# Side-chain swaps in a minibinder for a LytTR family regulator

Our target is a LytTR family transcriptional regulator from Eubacteriales.

Target sequence: MKLRIEKGTEYTETEIIIHCLEVDERLNSLIAQIRMYDLTIPVKKEGRNYVLSTDSLYYFESVEEKTFAYQKAEVYECSLRLYELEERLAGTAFTRVGKACVLNTAVVEGVRPMLGGRLEALLENGERIVVSRHYVPAFKMKFGLGEREDV

Starting binder: GEEEEERFLARLEKYLRERGMEESDVRLTVKLYRKARERGALRRFPKVIKILFSSRDFEEVEEFLEQ

The two are predicted to dock like this:
């Protein structure tokens, strides 16, 4: 594998281009690491500032104009609004599931239908998140192939 | 079940009002408790409340919940 780095003041943001015959398992692992490097979220807890890797985050929720970032058991305050989080997390497993909630579909263990065309998503920590009707199509796309027949 | 929970929440509301908490904050606290219950997330509810009211440090909510 060859690595080429081009540096210059004309580059206003860093770009990574991978030329390959095929994306194999080894290259997929490298791409995942690159994505994790770029995908950190600034948060606050008890007066301290942290930078969290998004792979540890379960969901974000807006409550009274404050954004909360939820890990498996921990909760942080996040200064980013949900639309900013959607932009930053574009191309990841995160998707909007309600007016006030952005969920990491990678931590969803299973889903079940609910009344009104909604879904209930069971998370790996035992929590349950409702996917509102409007957001169900996008959620199914991200959650993956196992859901095309369950509804 | 839900009747027992509603009595618990009524006691929580009364407790918080007696401690001088504003009505809008009392209603928000109860709303967030119900949401956490529905999600199976009550274990982290005190942390959420602490963050929301961090400038005031409402230990009263934590104290009530531990009873």

Nothing here rests on measured binding; every structure and every outcome is a prediction.

## R39→G, A41→L and R43→N

We begin with three swaps in the starting binder, which serves as the template, our best design so far. In helix 2, binder R39 lies against target Y59 and I129, forms a salt bridge with E61, and hydrogen-bonds to R128, backbone to backbone. In helix 3, binder A41 rests on target E127, while binder R43 has no lasting partner.

Following these swaps, predicted binding is reduced. No reliable bound arrangement emerges. Losing the R39 side chain may matter, but we cannot separate the three effects.

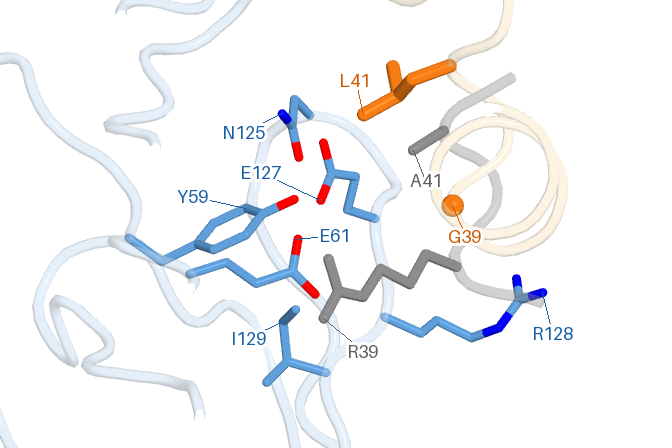
R39→G and A41→L near target Y59, E61 and E127, with old side chains gray, new ones orange and target residues blue. Each close-up shows one of several predicted models, with close polar atoms joined by dashes; the description keeps to bonds found in a majority of the models.

## A41→Y

Now we change only A41, the small residue against target E127. The affinity prediction for A41→Y points down. The binder cannot be placed with confidence, perhaps because a spot that fits a methyl group has no room for a ring.

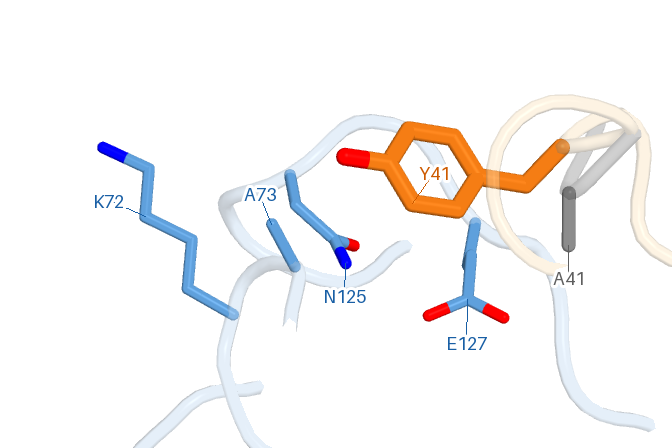
A41→Y beside target K72, A73, N125 and E127.

## L32→Y, R39→H and K47→Y

Binder L32 touches target V63, while binder R39 and K47 pair with target E61 and E74, respectively. Introducing these swaps lowers the computed affinity. The docking becomes uncertain. Giving up positive charges that face glutamates is a plausible cost, though the bulkier residue at 32 could also contribute.

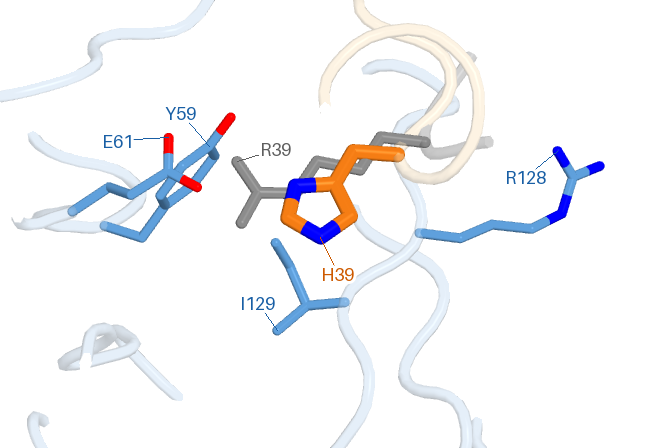
R39→H among target Y59, E61, R128 and I129.

## L28→V

L28, in binder helix 2, leans on target E64. With L28→V in place, the binder is expected to bind about as well as before. Valine still reaches E64, so leucine's extra length seems dispensable. We keep the template.

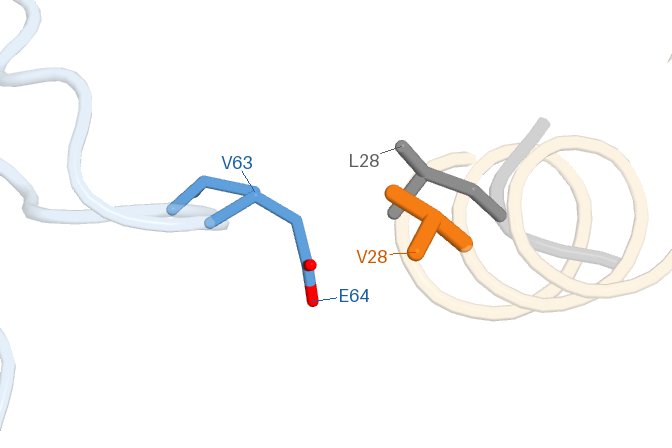
L28→V next to target V63 and E64.

## G40→A

G40 sits in the loop between binder helices 2 and 3, just grazing target E127 and R128. The computed verdict on G40→A is reduced binding. We get no dependable pose to inspect. Glycine allows backbone angles that other residues resist, and this turn may need them.

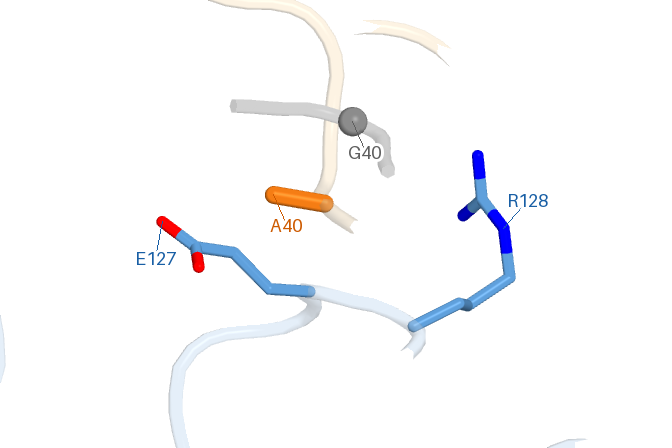
G40→A laid onto the template's pose, near target E127 and R128.

## G40→M

The same glycine, at the edge of target E127 and R128, now becomes a long, flexible methionine. Following G40→M, modelled binding is weakened. Again the placement is unclear. Since small and large replacements both hurt, the loop probably needs glycine's flexibility or its lack of a side chain.

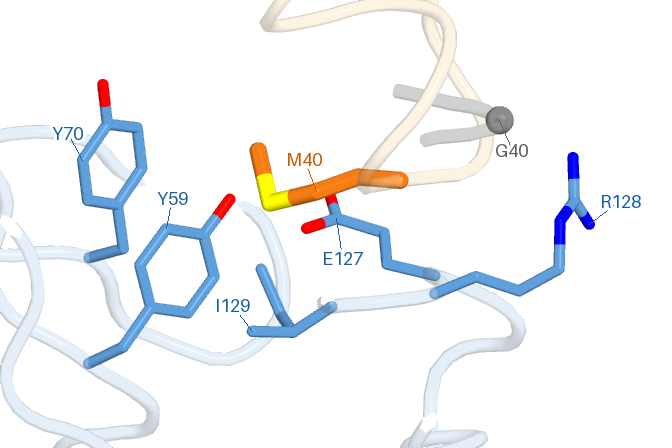
G40→M overlaid on the template's pose, with target Y59, Y70, E127 and R128.

## R39→L

Here we isolate binder R39, with its packing against target Y59 and I129 and its salt bridge to E61. Predicted affinity for R39→L goes down. No convincing complex forms. Leucine offers a hydrophobic surface without arginine's reach or charge, which suggests that packing alone is insufficient here.

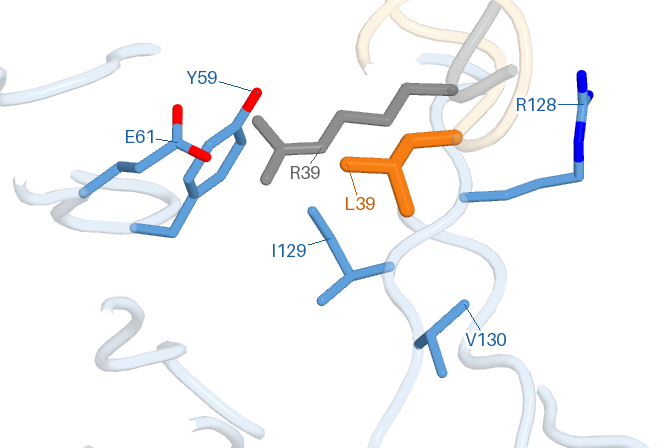
R39→L superimposed on the template's pose, among target Y59, E61, R128 and I129.

## R39→N, R43→M and R44→Y

This design replaces R39, the partner of target E61, along with the unengaged R43 and its neighbour R44. Binder R44 lies against target Y70, A73 and V75, hydrogen-bonds to the backbone from Q71 through E74, and pairs with E127.

Introducing the three swaps lowers predicted affinity. The binding mode is unresolved. Removing so much positive charge near an acidic surface is a likely cause, but no single swap can take the blame.

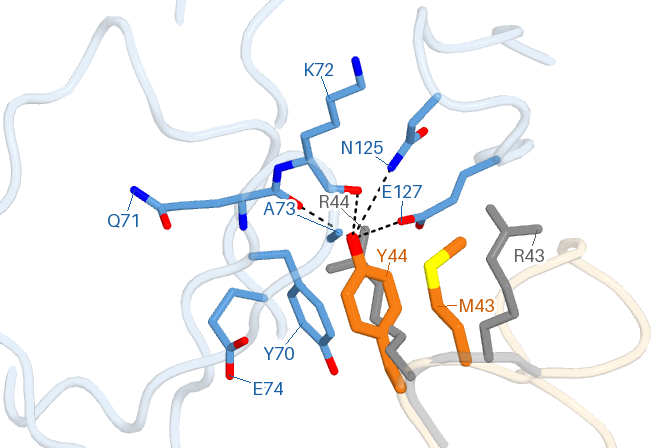
R44→Y and R43→M near target Y70 through E74 and E127.

## R44→K

Now R44 alone changes, keeping its positive charge where it meets the target's Q71–E74 loop and E127. With R44→K in place, the binder is predicted to bind far better, and this design becomes the template.

Lysine keeps the packing against target Y70, A73 and V75, the backbone bonds to Q71 and K72, and the salt bridge to E127. It gives up the bonds to A73 and E74 but now also nestles against E127. Elsewhere, binder K47 gains packing with target E74, and binder L52 with target V63. Lysine's compact tip may fit this loop better than arginine's broad one, letting helix 3 settle despite the lost hydrogen bonds.

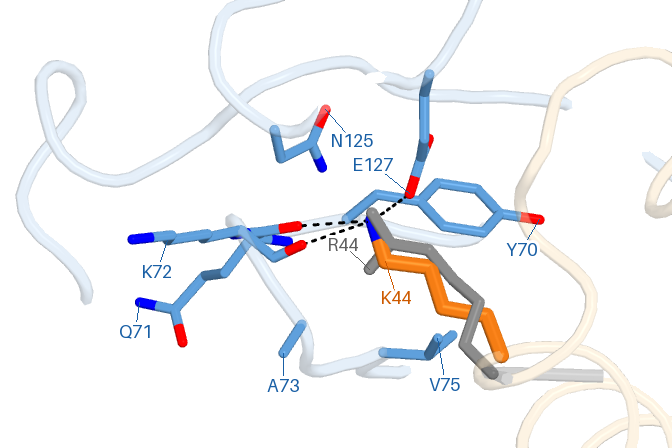
R44→K with target Y70, Q71, K72, V75 and E127.

## S24→K, R27→K and A36→H

These three residues lie in binder helix 2, and none holds a steady contact with the target. The predicted verdict on the trio is improved binding, so all three join K44 in the template.

H36 now hydrogen-bonds to target Y70, while K24 and K27 remain unengaged. Binder R39 regains packing against target Y59, and binder I51 slips away from target V75 and Y76. Histidine offers a polar group that alanine lacks, an appealing explanation, but added positive charge could also help from a distance. The credit belongs to the set.

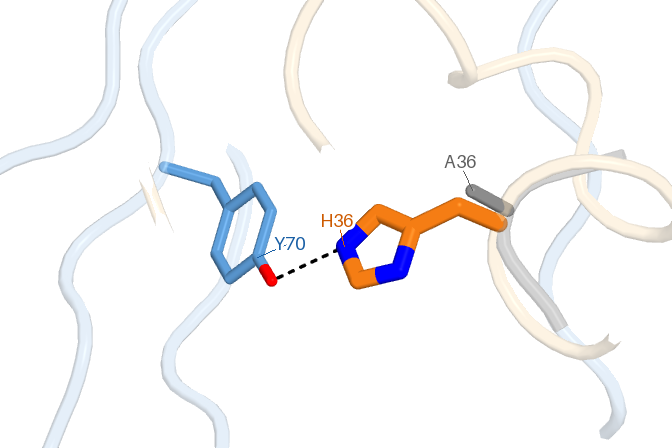
A36→H beside target Y70.

## L52→F

Binder L52, in helix 3, sits on a hydrophobic patch made by target V63 and F68. Following L52→F, predicted binding is sharply reduced. Phenylalanine keeps those partners and also reaches target E64 and K66, while binder K35 adds packing against target E61. These contacts do not explain the loss; possibly the rigid ring fits less comfortably than leucine.

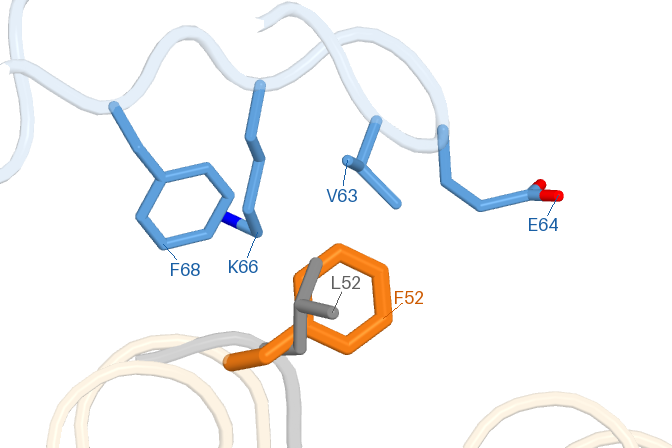
L52→F against target V63, E64, K66 and F68.

## K47→P

Binder K47 pairs with target E74, lies along E74 and V75, and hydrogen-bonds to the backbone of A73. For K47→P, computed affinity is far down. No trustworthy pose remains. Proline removes both the charge and a backbone hydrogen-bond donor, so it may distort helix 3 as well as break the salt bridge.

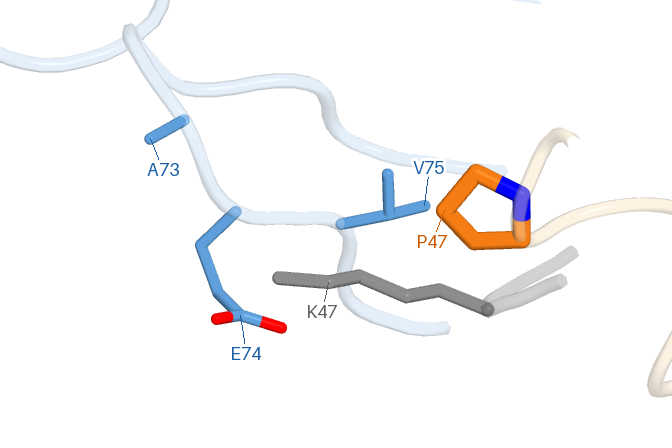
K47→P laid onto the template's pose, beside target A73, E74 and V75.

## L28→V, R37→Y and E38→R

Binder L28 touches target E64. Farther along the helix, R37 brushes target R128, and binder E38 bonds to that arginine through its own backbone. Introducing these swaps lowers the expected affinity.

The contacts persist, so they offer no explanation. Because L28→V alone is neutral in the earlier template, suspicion falls on the other two swaps. An arginine at 38 might, for example, repel target R128.

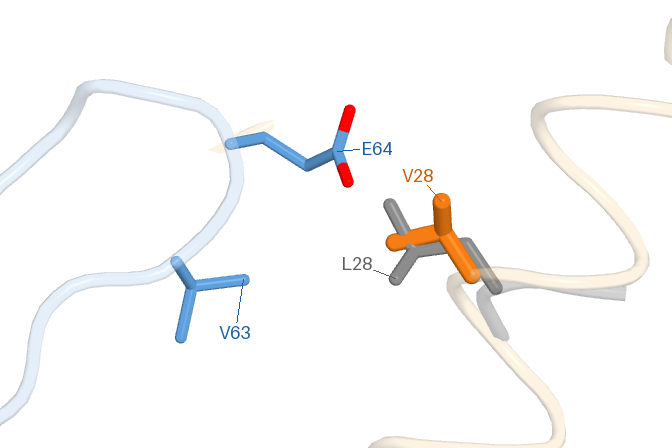
L28→V near target V63 and E64.

## D25→K, L28→V and K31→M

Of these helix 2 residues, only L28 has a steady partner, target E64. With all three swaps in place, modelled binding is about the same, and the template stays.

V28 keeps that contact, and K25 and M31 find none. Binder I51 picks up target Y76, while binder K47 loses its bond to target A73 and binder L52 leaves target V63. These shifts may offset one another or simply matter little.

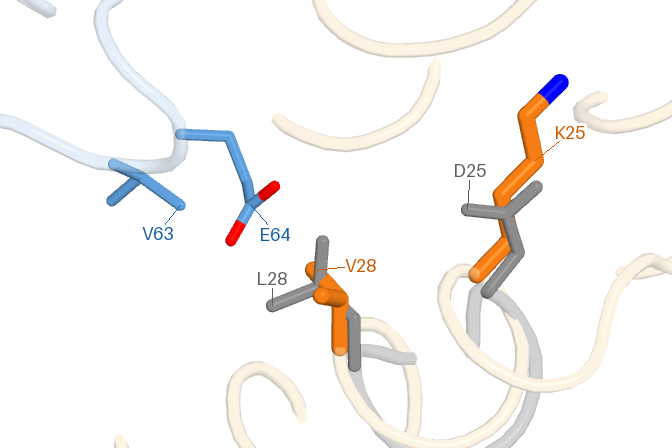
L28→V and D25→K with target V63 and E64.

## K47→L, I51→V and L52→F

Along helix 3, binder K47 engages target A73, E74 and V75, binder I51 meets target F68 and E77, and binder L52 covers target V63 and F68. The computed verdict on this design is greatly reduced binding.

L47 retains only target V75, losing the salt bridge and hydrogen bond. V51 keeps its partners, and F52 again spreads onto target E64 and K66. L52→F is very costly by itself, so we cannot tell what the other swaps add.

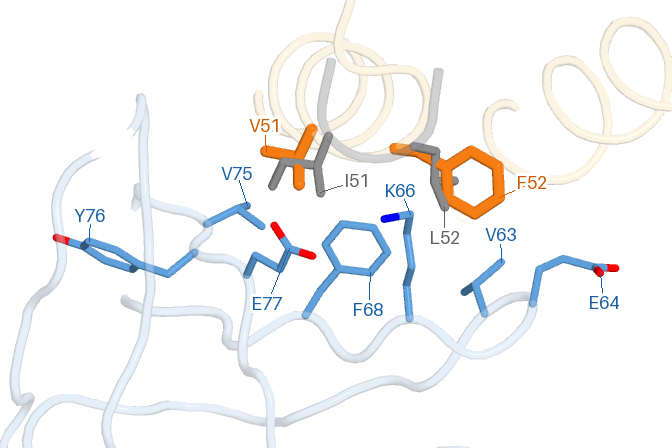
L52→F and I51→V over target V63, K66, F68 and E77.

## A41→I

We return to binder A41, against target E127, with a branched hydrophobic side chain. Following A41→I, predicted binding falls steeply. The binder has no well-defined position. Together with the tyrosine result, this suggests that space at the start of helix 3 is tight.

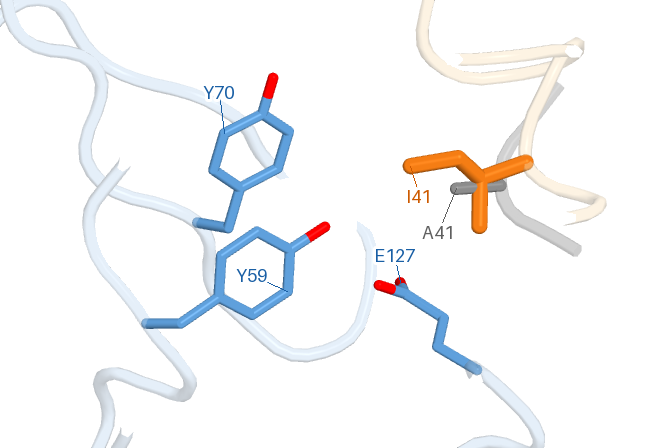
A41→I near target Y59, Y70 and E127.

## R39→H, K44→R and I51→V

In the template, R39 pairs with target E61, K44 links the target's Q71 and K72 backbone with E127, and I51 rests on target F68 and E77. The affinity prediction for these swaps is sharply down.

H39 keeps target I129 and R128 but loses Y59, and trades the E61 salt bridge for a hydrogen bond and packing. R44 recovers its bonds to target A73 and E74 but packs only against Y70. V51 exchanges target F68 for Y76. Binder L28 and K31 gain contacts with target K66 and E64, respectively, while binder K47 loses target V75 and binder L52 loses target V63. Undoing R44→K probably contributes, although this design does not isolate it.

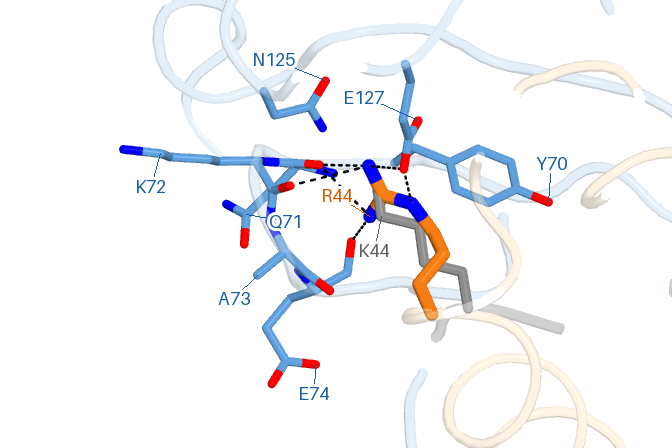
K44→R beside target Y70 through E74 and E127.

## The resulting binder and what this target wants

The best design overall carries S24→K, R27→K, A36→H and R44→K. It is predicted to bind far better than the start, with a confidently modelled interface.

Final binder: GEEEEERFLARLEKYLRERGMEEKDVKLTVKLYRKHRERGALRKFPKVIKILFSSRDFEEVEEFLEQ

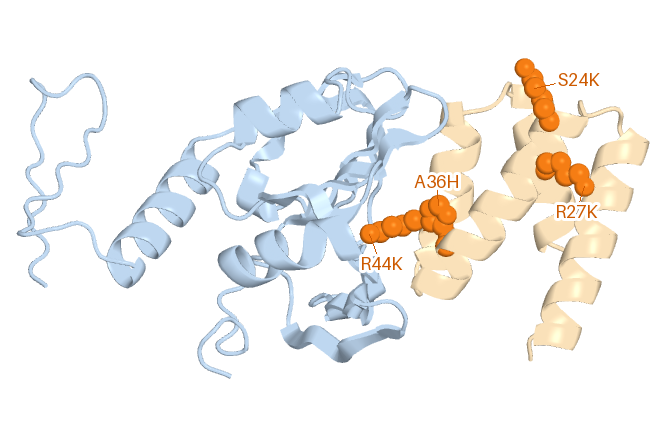
The whole final complex, with the target pale blue, the binder pale orange and the side chains that differ from the start as orange spheres.

The predictions favor positive side chains facing the target's glutamates: binder K35 and R39 at target E61, K44 at target E127, K47 at target E74, and K50 at target E46. Shape matters too, since position 44 strongly prefers lysine to arginine. Binder H36, bonded to target Y70, is favored as part of a set with K24 and K27.

Hydrophobic binder residues L32, V48, I51 and L52 cover the target's strand surface around V63, F68 and Y70. Position 52 fares much better with leucine than phenylalanine, whereas position 28 accepts leucine or valine.

The predictions argue against replacing R39, adding a side chain at G40, enlarging A41 or putting proline at 47. They favor a compact turn between the helices, moderately sized hydrophobic groups and well-placed positive charges.